Target, lincosamide resistance protein: MKNNNVTEKELFYILDLFEHMKVTYWLDGGWGVDVLTGKQQREHRDIDIDFDAQHTQKVIQKLEDIGYKIEVHWMPSRMELKHEEYGYLDIHPINLNDDGSITQANPEGGNYVFQNDWFSETNYKDRKIPCISKEAQLLFHSGYDLTETDHFDIKNLKSIT

Starting binder: RDEFSGGARRLRIHARERYRDGDGFKTDYYVFEIVAKNNRDLRDKLREIRAEWKAANPNTDSLVFDVEILP

The two are predicted to dock like this:
Amino acid sequence: MKNNNVTEKELFYILDLFEHMKVTYWLDGGWGVDVLTGKQQREHRDIDIDFDAQHTQKVIQKLEDIGYKIEVHWMPSRMELKHEEYGYLDIHPINLNDDGSITQANPEGGNYVFQNDWFSETNYKDRKIPCISKEAQLLFHSGYDLTETDHFDIKNLKSIT
Amino acid sequence: RDEFSGGARRLRIHARERYRDGDGFKTDYYVFEIVAKNNRDLRDKLREIRAEWKAANPNTDSLVFDVEILP
């Protein structure tokens, strides 16, 4: 493969992997934006997935078994993997707590606490995909030094009615 | 909701390099610091550093970055 783009077919393969493992997950990031809009709007080099932290070792082992290699490890909460054919996959273990709260380990100690309604789902080409909500995506794009890609994603998100 | 909510952060990068040396492999460790404005900037910087590293070091077999966020 001459480029590291993640195709829609490769996206579905990865989502199937999480589903077959019975691992609760949500699609995040740029592919998550396009899925919310109903079609692929641009090329993506990454899949971003939030998933039930209790399955972290199983998920890592499976990804390595199919050829992903860890390239970046953000202690303690997340990592980026690279596959020669399927491009980048960024995984974020999140805690689905018994009291219903959703949290993520903060590398500086303690936890980030997420709002439950950020974790949603949408229908994309007759497939129900768990994903970060439109409102959460817009919030996550409200930061500093927005790139041309960020502005493109924001425009696409705002076009959803 | 992320490490960059308060703006740019200083990061210490612990790099573990495996490289070909004769008929075998050796491992070296490096530490360096970068500043990143947000998650996209961090991704871009680490990918650029990796690309430059592999171009300068053709014997590199693998390179893993372990990110430490500084105060």
């Amino acid at each position: 493969m001459k480029n590291n783009n993640v195709t829609e077919k490769e996206l579905f393969y990865i989502l199937d992997l999480f589903e077959h493992m019975k691992v609760t997950y949500w699609l995040d990031g740029g592919w998550g934006v396009d899925v919310l809009t109903g079609k692929q709007q641009r090329e993506h080099r990454d899949i971003d997935i939030d998933f039930d932290a209790q399955h972290t070792q199983k998920v890592i082992q499976k990804l390595e078994d199919i050829g992903y290699k860890i390239e970046v490890h953000w202690m303690p909460s997340r990592m980026e993997l690279k596959h020669e054919e399927y491009g980048y996959l960024d995984i974020h273990p999140i805690n689905l707590n018994d009291d219903g709260s959703i949290t993520q380990a903060n590398p500086e100690g303690g936890n980030y606490v997420f709002q439950n309604d950020w974790f949603s789902e949408t229908n994309y080409k007759d497939r129900k995909i768990p994903c970060i909500s439109k409102e959460a995506q817009l919030l996550f794009h409200s930061g500093y030094d927005l790139t041309e890609t960020d502005h493109f994603d924001i425009k696409n998100l705002k076009s959803i009615t | 909701r992320d490490e960059f909510s308060g703006g740019a952060r200083r990061l210490r990068i612990h790099a573990r390099e495996r490289y070909r040396d004769g008929d075998g492999f050796k491992t070296d460790y490096y530490v360096f610091e970068i500043v990143a404005k947000n998650n996209r900037d961090l991704r871009d910087k680490l990918r650029e550093i990796r690309a430059e590293w592999k171009a300068a070091n053709p014997n590199t077999d693998s390179l893993v970055f372990d990110v430490e966020i500084l105060p």

The structures and binding effects described here, however plausible, are computed predictions rather than measurements.

## Step 1

Is the S5V + A8P + D61E variant predicted to be a poorer binder than the starting design, the first baseline? The binder's loop residues Ser5 and Ala8, and Asp61 on strand 3, make no lasting target contact.

Prediction: Yes, a poorer binder, so the baseline stays. The new residues also lack steady contacts, and binder Glu3 loses a backbone hydrogen bond to target Tyr112. The loop's shape may be affected.

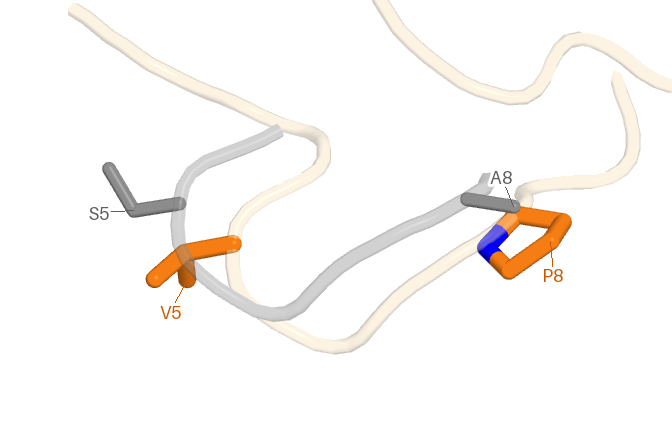
S5V and A8P, with old side chains gray and new ones orange; target residues, blue in close-ups, are too distant to appear here. Throughout, dashed lines are the polar contacts of just the one model drawn; the text follows the consensus of the predictions, so the two can differ.

## Step 2

Would R9V + V64S hurt how this binder sticks to the target? Binder Arg9 on strand 1 forms a salt bridge with target Glu108, while Val64 on strand 3 grazes target Ile70 and Glu71.

Prediction: Yes, it should hurt badly, and both substitutions are dropped. No reliable binding arrangement emerges. Losing the charge pair could matter, as could replacing valine with serine, which favors strands less.

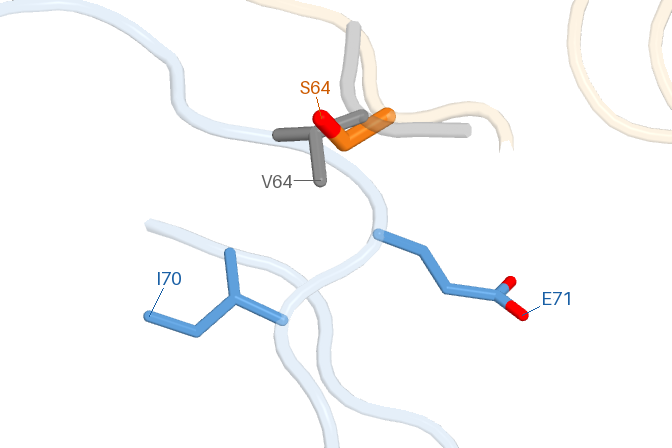
V64S, overlaid on the baseline's pose, beside target Ile70 and Glu71.

## Step 3

Might the K54I + D66F variant be expected to bind more poorly? Binder Lys54 on helix 1 has no steady partner, and Asp66 on strand 3 only brushes target His73.

Prediction: No; it should bind better, and it becomes the baseline. Binder Phe66 rests against target His73, and binder Arg40 gains contact with target Thr147 and Thr149. An aromatic ring plausibly suits the flat histidine, though binder Ile54 may contribute without engaging the target.

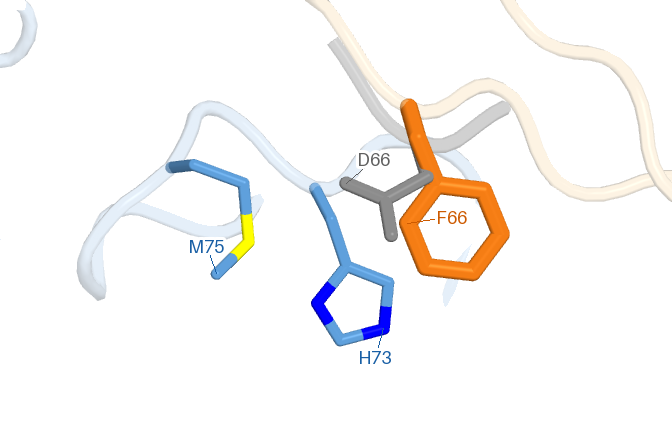
D66F with target His73 and Met75.

## Step 4

Does R40Q + D61E reduce the binder's predicted hold? Binder Arg40 on helix 1 pairs with target Asp150 and Asp153 and touches Thr147 and Thr149, but lies near the target's positive Arg42. Binder Asp61 has no stable partner.

Prediction: No, the hold should be about the same, and the baseline stays. Binder Gln40 merely skims target Arg45, and binder Glu61 remains free. Relief from repulsion may offset the lost salt bridges.

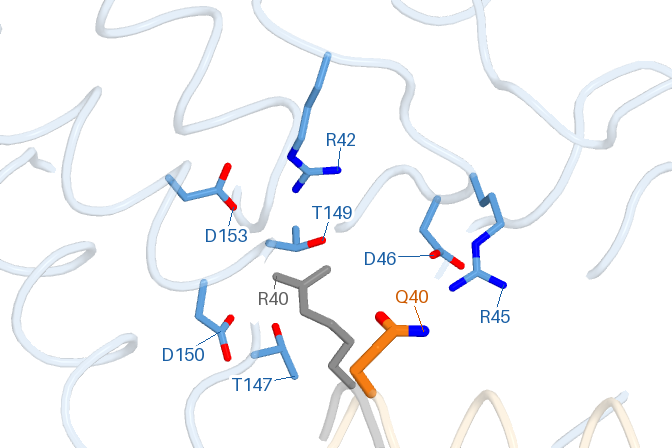
R40Q among target Arg42, Arg45, Thr147, Thr149, Asp150 and Asp153.

## Step 5

Is R47F + F66L modelled as a poorer binder than the baseline? Binder Arg47 on helix 1 bridges to target Asp46 and Glu80 and leans on Tyr88. Binder Phe66 lies against target His73.

Prediction: Yes, a far poorer binder, and it is discarded. The variant cannot be placed on the target with confidence. Phenylalanine probably suits the acidic site poorly, although the ring removed from binder position 66 may also matter.

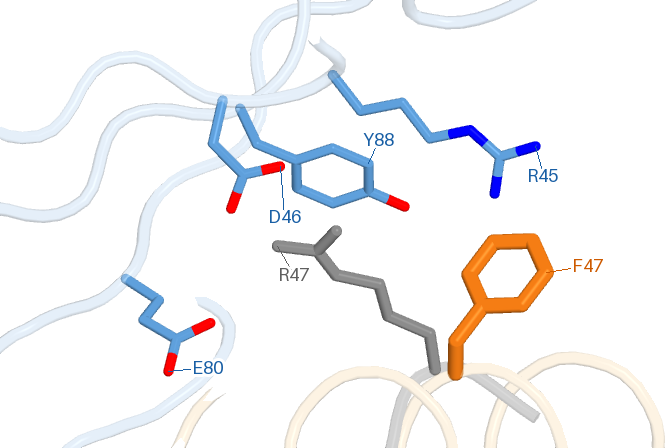
R47F, overlaid on the baseline's pose, with target Arg45, Asp46, Glu80 and Tyr88.

## Step 6

Would E3D + R40G + F65L hurt binding? The binder's loop residue Glu3 touches target Trp74, Pro107 and Tyr112. Binder Arg40 pairs with target Asp150 and Asp153, and Phe65 on strand 3 shares backbone hydrogen bonds with target Glu71 and His73.

Prediction: Yes, it is predicted to hurt greatly, so the baseline stays. Binder Asp3 bonds with target Arg78 and Tyr112, and binder Leu65 keeps the backbone pairing. Binder Gly40 loses contact, while Asn39 and Arg50 on the same helix lose hydrogen bonds to the target. Flexible glycine may unsettle that helix, but its effect is not isolated.

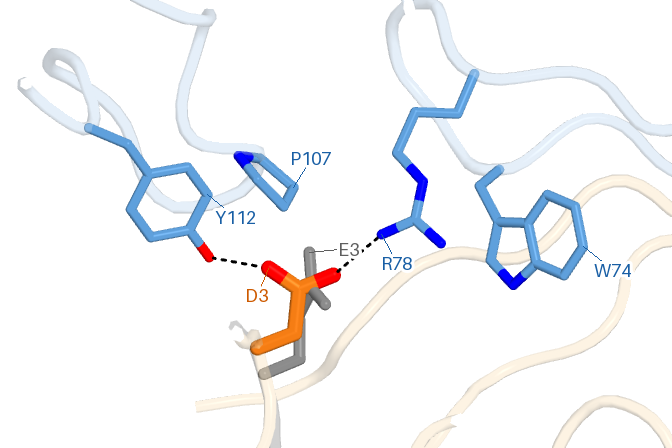
E3D with target Trp74, Arg78, Pro107 and Tyr112.

## Step 7

Might L42F + R43K be expected to bind more poorly? On binder helix 1, Leu42 touches target Trp74, while Arg43 bridges to target Asp46, Asp48 and Asp90 close to the target's positive Arg78.

Prediction: No; it should bind better, and both substitutions are carried forward. Binder Phe42 reaches target Val72, Trp74 and Arg78. Binder Lys43 keeps the salt bridges without approaching target Arg78. Fuller packing and less repulsion could both contribute.

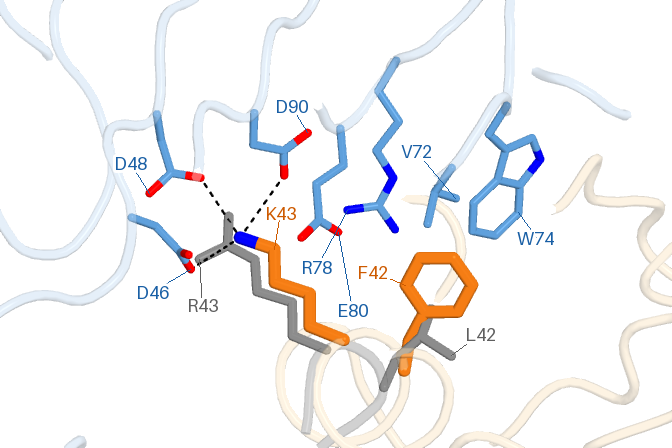
L42F and R43K with target Asp46, Asp48, Val72, Trp74, Arg78 and Asp90.

## Step 8

Does R9K + F42W loosen the modelled hold? Binder Arg9 pairs with target Glu108, and binder Phe42 nestles against target Val72, Trp74 and Arg78.

Prediction: Yes, the hold should be much reduced, and neither substitution is kept. Binder Lys9 scarcely reaches target Glu108, and binder Trp42 keeps target Val72 and Trp74 but loses Arg78. Lysine may be too short here, or tryptophan too bulky.

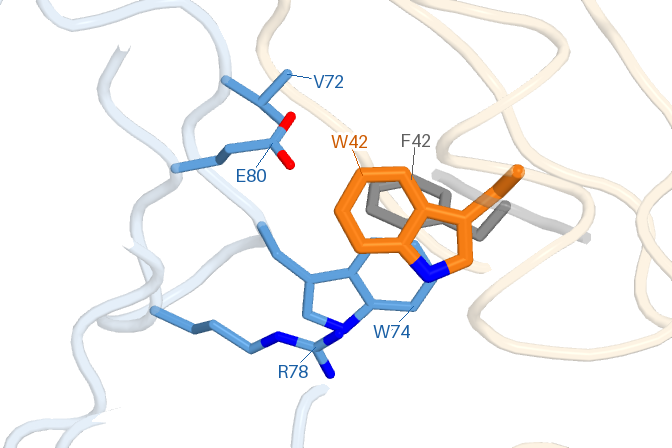
F42W with target Val72, Trp74, Arg78 and Glu80.

## Step 9

Is S5T + D61E + I69M predicted to be a poorer binder? Binder Ser5 is unengaged and Asp61 grazes target Lys69. Binder Ile69 on strand 3 sits against target Trp74, Pro107 and Glu108.

Prediction: No, a roughly equivalent binder, so the baseline stands. Binder Met69 keeps target Trp74 and Glu108, binder Thr5 brushes target Tyr144, and binder Glu61 is free. Methionine seems an adequate nonpolar replacement.

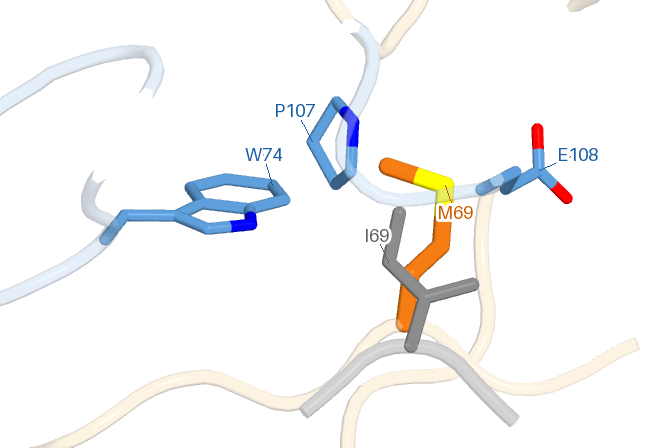
I69M with target Trp74, Pro107 and Glu108.

## Step 10

Would E3V + I69R hurt how the binder sticks? Binder Glu3 now forms a salt bridge with target Arg78 and a hydrogen bond with Ser77. Both it and binder Ile69 touch target Trp74 and Pro107.

Prediction: Yes, it should hurt severely, and the pair is dropped. Binder Val3 retains only target Trp74. Binder Arg69 trades its packing for a salt bridge with target Glu108, while binder Arg9 loses its own. The new charge apparently displaces an existing partner at the cost of nonpolar contact.

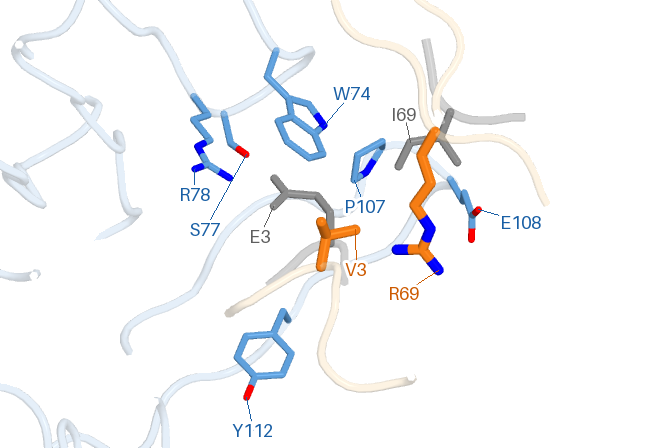
E3V and I69R with target Trp74, Ser77, Arg78, Pro107 and Glu108.

## Step 11

Might R9T + L46W be expected to weaken binding? Binder Arg9 pairs with target Glu108, and Leu46 on helix 1 rests on target Val72.

Prediction: Yes, much poorer binding is expected, so the baseline stays. Binder Thr9 loses the salt bridge. Binder Trp46 spreads over target Glu71, Val72, Glu80 and Tyr88, but binder Phe42 loses target Val72, and binder Arg50 loses its hydrogen bond to target Glu71. Crowding by the large ring may compound the missing charge pair.

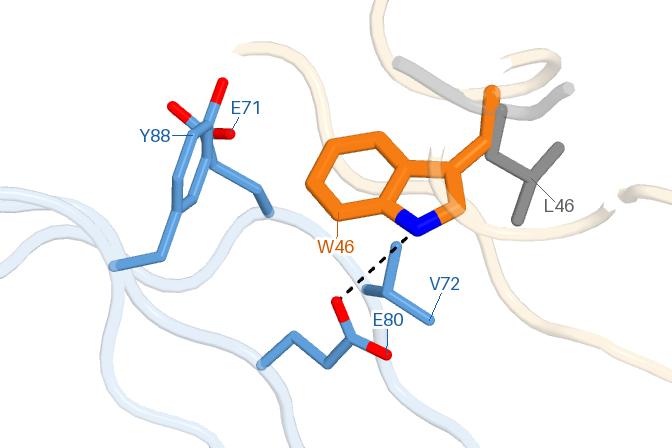
L46W with target Glu71, Val72, Glu80 and Tyr88.

## Step 12

Does S5T + D28E + R40Q reduce the predicted hold? The binder's Ser5 and its strand 2 residue Asp28 have no lasting target contacts. Binder Arg40 touches target Thr147 and Thr149, near the target's Arg42.

Prediction: No, the hold should become firmer, making this the baseline. Binder Thr5 and Glu28 stay unengaged, and Gln40 just brushes target Arg45. Reduced repulsion may help, but R40Q and S5T each appear in an earlier neutral combination, and the contacts do not really explain the gain.

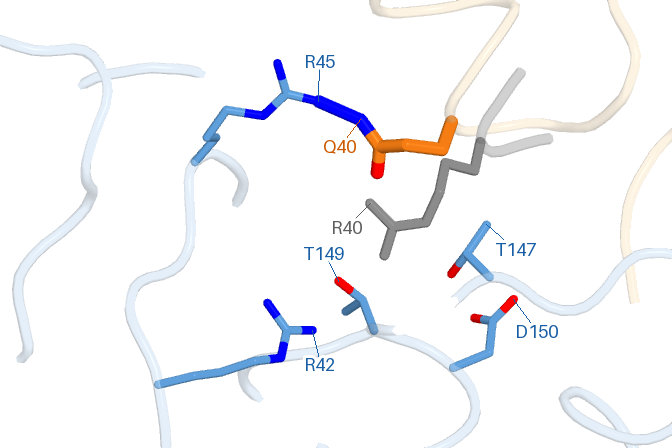
R40Q with target Arg42, Arg45, Thr147, Thr149 and Asp150.

## Step 13

Is F42L + K43Q computed to be a poorer binder than the baseline? Binder Phe42 touches target Val72 and Trp74, while binder Lys43 bridges to target Asp46, Asp48 and Asp90.

Prediction: Yes, a poorer binder, and it is set aside. Binder Leu42 reaches only target Trp74, and neutral Gln43 offers just a hydrogen bond to target Asp90. Reduced packing and lost charge pairing are both plausible causes.

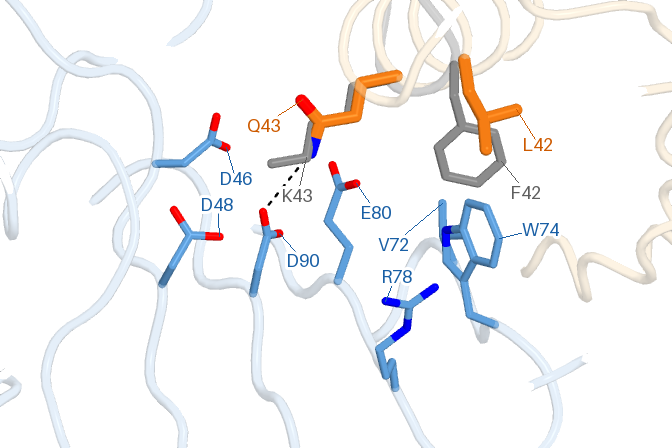
F42L and K43Q with target Asp46, Asp48, Val72, Trp74 and Asp90.

## Step 14

Would K43R + L46R + L63P hurt binding? Binder Lys43 engages the target's aspartate cluster, Leu46 covers target Val72, and Leu63 on strand 3 lightly touches target Ile70 and Glu71.

Prediction: Yes, it is predicted to hurt greatly, and none is kept. The binder shifts, leaving its Arg43 without salt bridges. Binder Arg46 pairs with target Glu71 and Glu80, but both new arginines lie near target Arg45. Repulsion or a strand distorted by proline could be responsible, since arginine at position 43 reaches the aspartates in earlier designs.

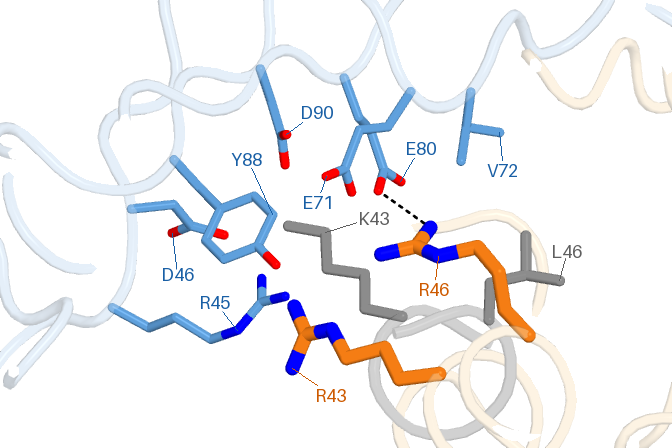
K43R and L46R with target Arg45, Asp46, Glu71, Val72, Glu80 and Asp90.

## Step 15

Might R47K + V67A be expected to bind more poorly? Binder Arg47 pairs with target Asp46 and Glu80 beside Tyr88. Binder Val67 on strand 3 touches target Trp74 and bonds backbone to backbone with His73.

Prediction: Yes, far poorer binding is expected, and the baseline stays. Binder Lys47 keeps target Tyr88 but lacks the salt bridges. Binder Ala67 adds a backbone bond to target Met75 yet loses Trp74. Both side chains may be too short for their sites.

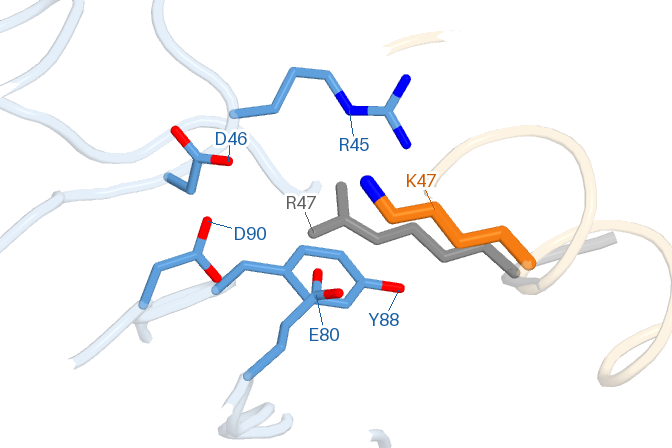
R47K with target Arg45, Asp46, Glu80, Tyr88 and Asp90.

## Step 16

Does E3Y + K43H + I69M weaken the modelled hold? Binder Glu3 pairs with target Arg78, and binder Lys43 with the aspartate cluster. Binder Ile69 meets target Trp74, Pro107 and Glu108.

Prediction: No, the hold should be essentially unaffected, and the baseline remains. Binder Tyr3 lies against target Trp74, Arg78, Pro107 and Tyr112 and hydrogen-bonds to His92 and Gln104. Binder His43 exchanges the salt bridges for a hydrogen bond to target Glu80, while binder Met69 preserves the packing. Gains in the loop, including new bonds from binder Arg1, may balance the lost charge pairing.

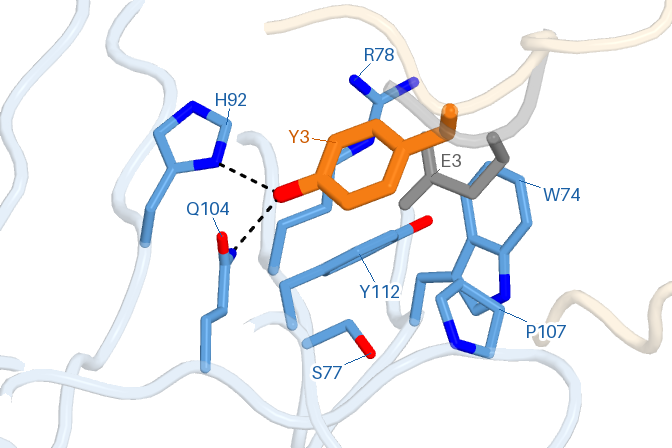
E3Y with target Trp74, Arg78, His92, Gln104, Pro107 and Tyr112.

## Step 17

Is F42V + K43E + R50Y predicted to be a poorer binder? Along binder helix 1, Phe42 covers target Val72 and Trp74, Lys43 meets the aspartate cluster, and Arg50 bonds to the side chain and backbone of target Glu71.

Prediction: Yes, a much poorer binder, and it is discarded. No dependable bound structure results. A negative charge facing the aspartates is a likely problem, though the other substitutions could also remove useful contacts.

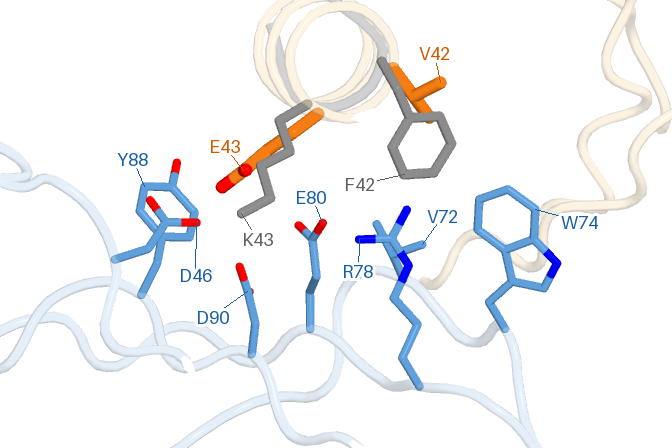
F42V and K43E, overlaid on the baseline's pose, with target Asp46, Val72, Trp74, Glu80 and Asp90.

## Step 18

Would V64S + V67D hurt how the binder sticks? On binder strand 3, Val64 now rests on target Ile70, while Val67 touches target Trp74 and pairs with the backbone of target His73.

Prediction: Yes, it should hurt badly, so the baseline stays. The binder's placement becomes uncertain. Serine and aspartate probably suit these nonpolar partners poorly, and both favor strands less than valine does.

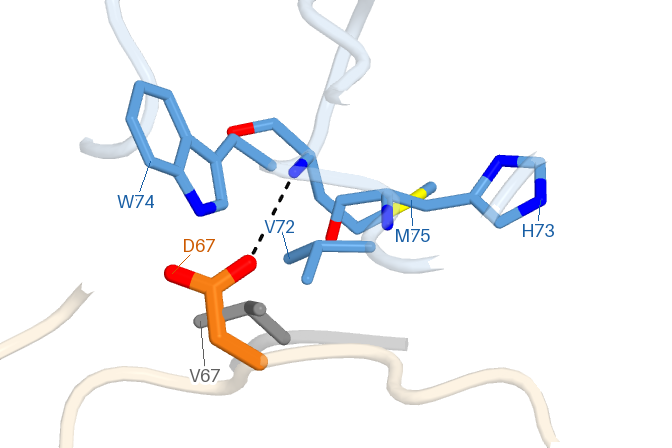
V67D, overlaid on the baseline's pose, with target Val72, His73, Trp74 and Met75.

## Which design comes out best?

The design from step 12 is best, with far better predicted binding than the start. It carries S5T + D28E + R40Q + L42F + R43K + K54I + D66F.

Final binder: RDEFTGGARRLRIHARERYRDGDGFKTEYYVFEIVAKNNQDFKDKLREIRAEWIAANPNTDSLVFFVEILP

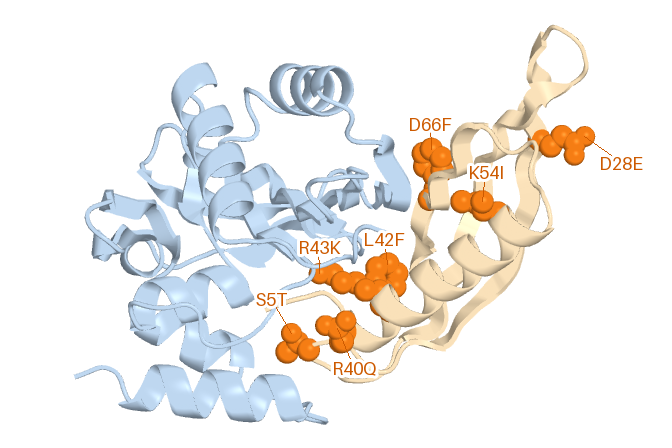
The final complex, with the target pale blue, the binder pale orange and side chains that differ from the start as orange spheres.

## What does this target want from a binder?

Because substitutions always come in groups here, preferences at single positions are inferences. On binder helix 1, the predictions favor positive side chains facing the target's acids: Lys43 for target Asp46, Asp48 and Asp90, Arg47 for target Asp46 and Glu80, and Arg50 for target Glu71. Beside them, binder Phe42 and Leu46 appear well sized for the nonpolar patch around target Val72 and Trp74.

On binder strand 3, they favor backbone pairing from positions 65 and 67 to target Glu71 and His73, supported by nonpolar side chains: Val64 on target Ile70, Phe66 on target His73, and Val67 with isoleucine or methionine at 69 on target Trp74. Nearby, they favor binder Arg9 for target Glu108, and glutamate or possibly tyrosine at binder position 3. Binder position 40 needs no charge.

The predictions disfavor variants with tryptophan at binder position 42 or 46, shorter replacements for Arg9 or Arg47, a negative charge at 43, charges in place of the nonpolar contacts, glycine in the helix or proline in the pairing strand.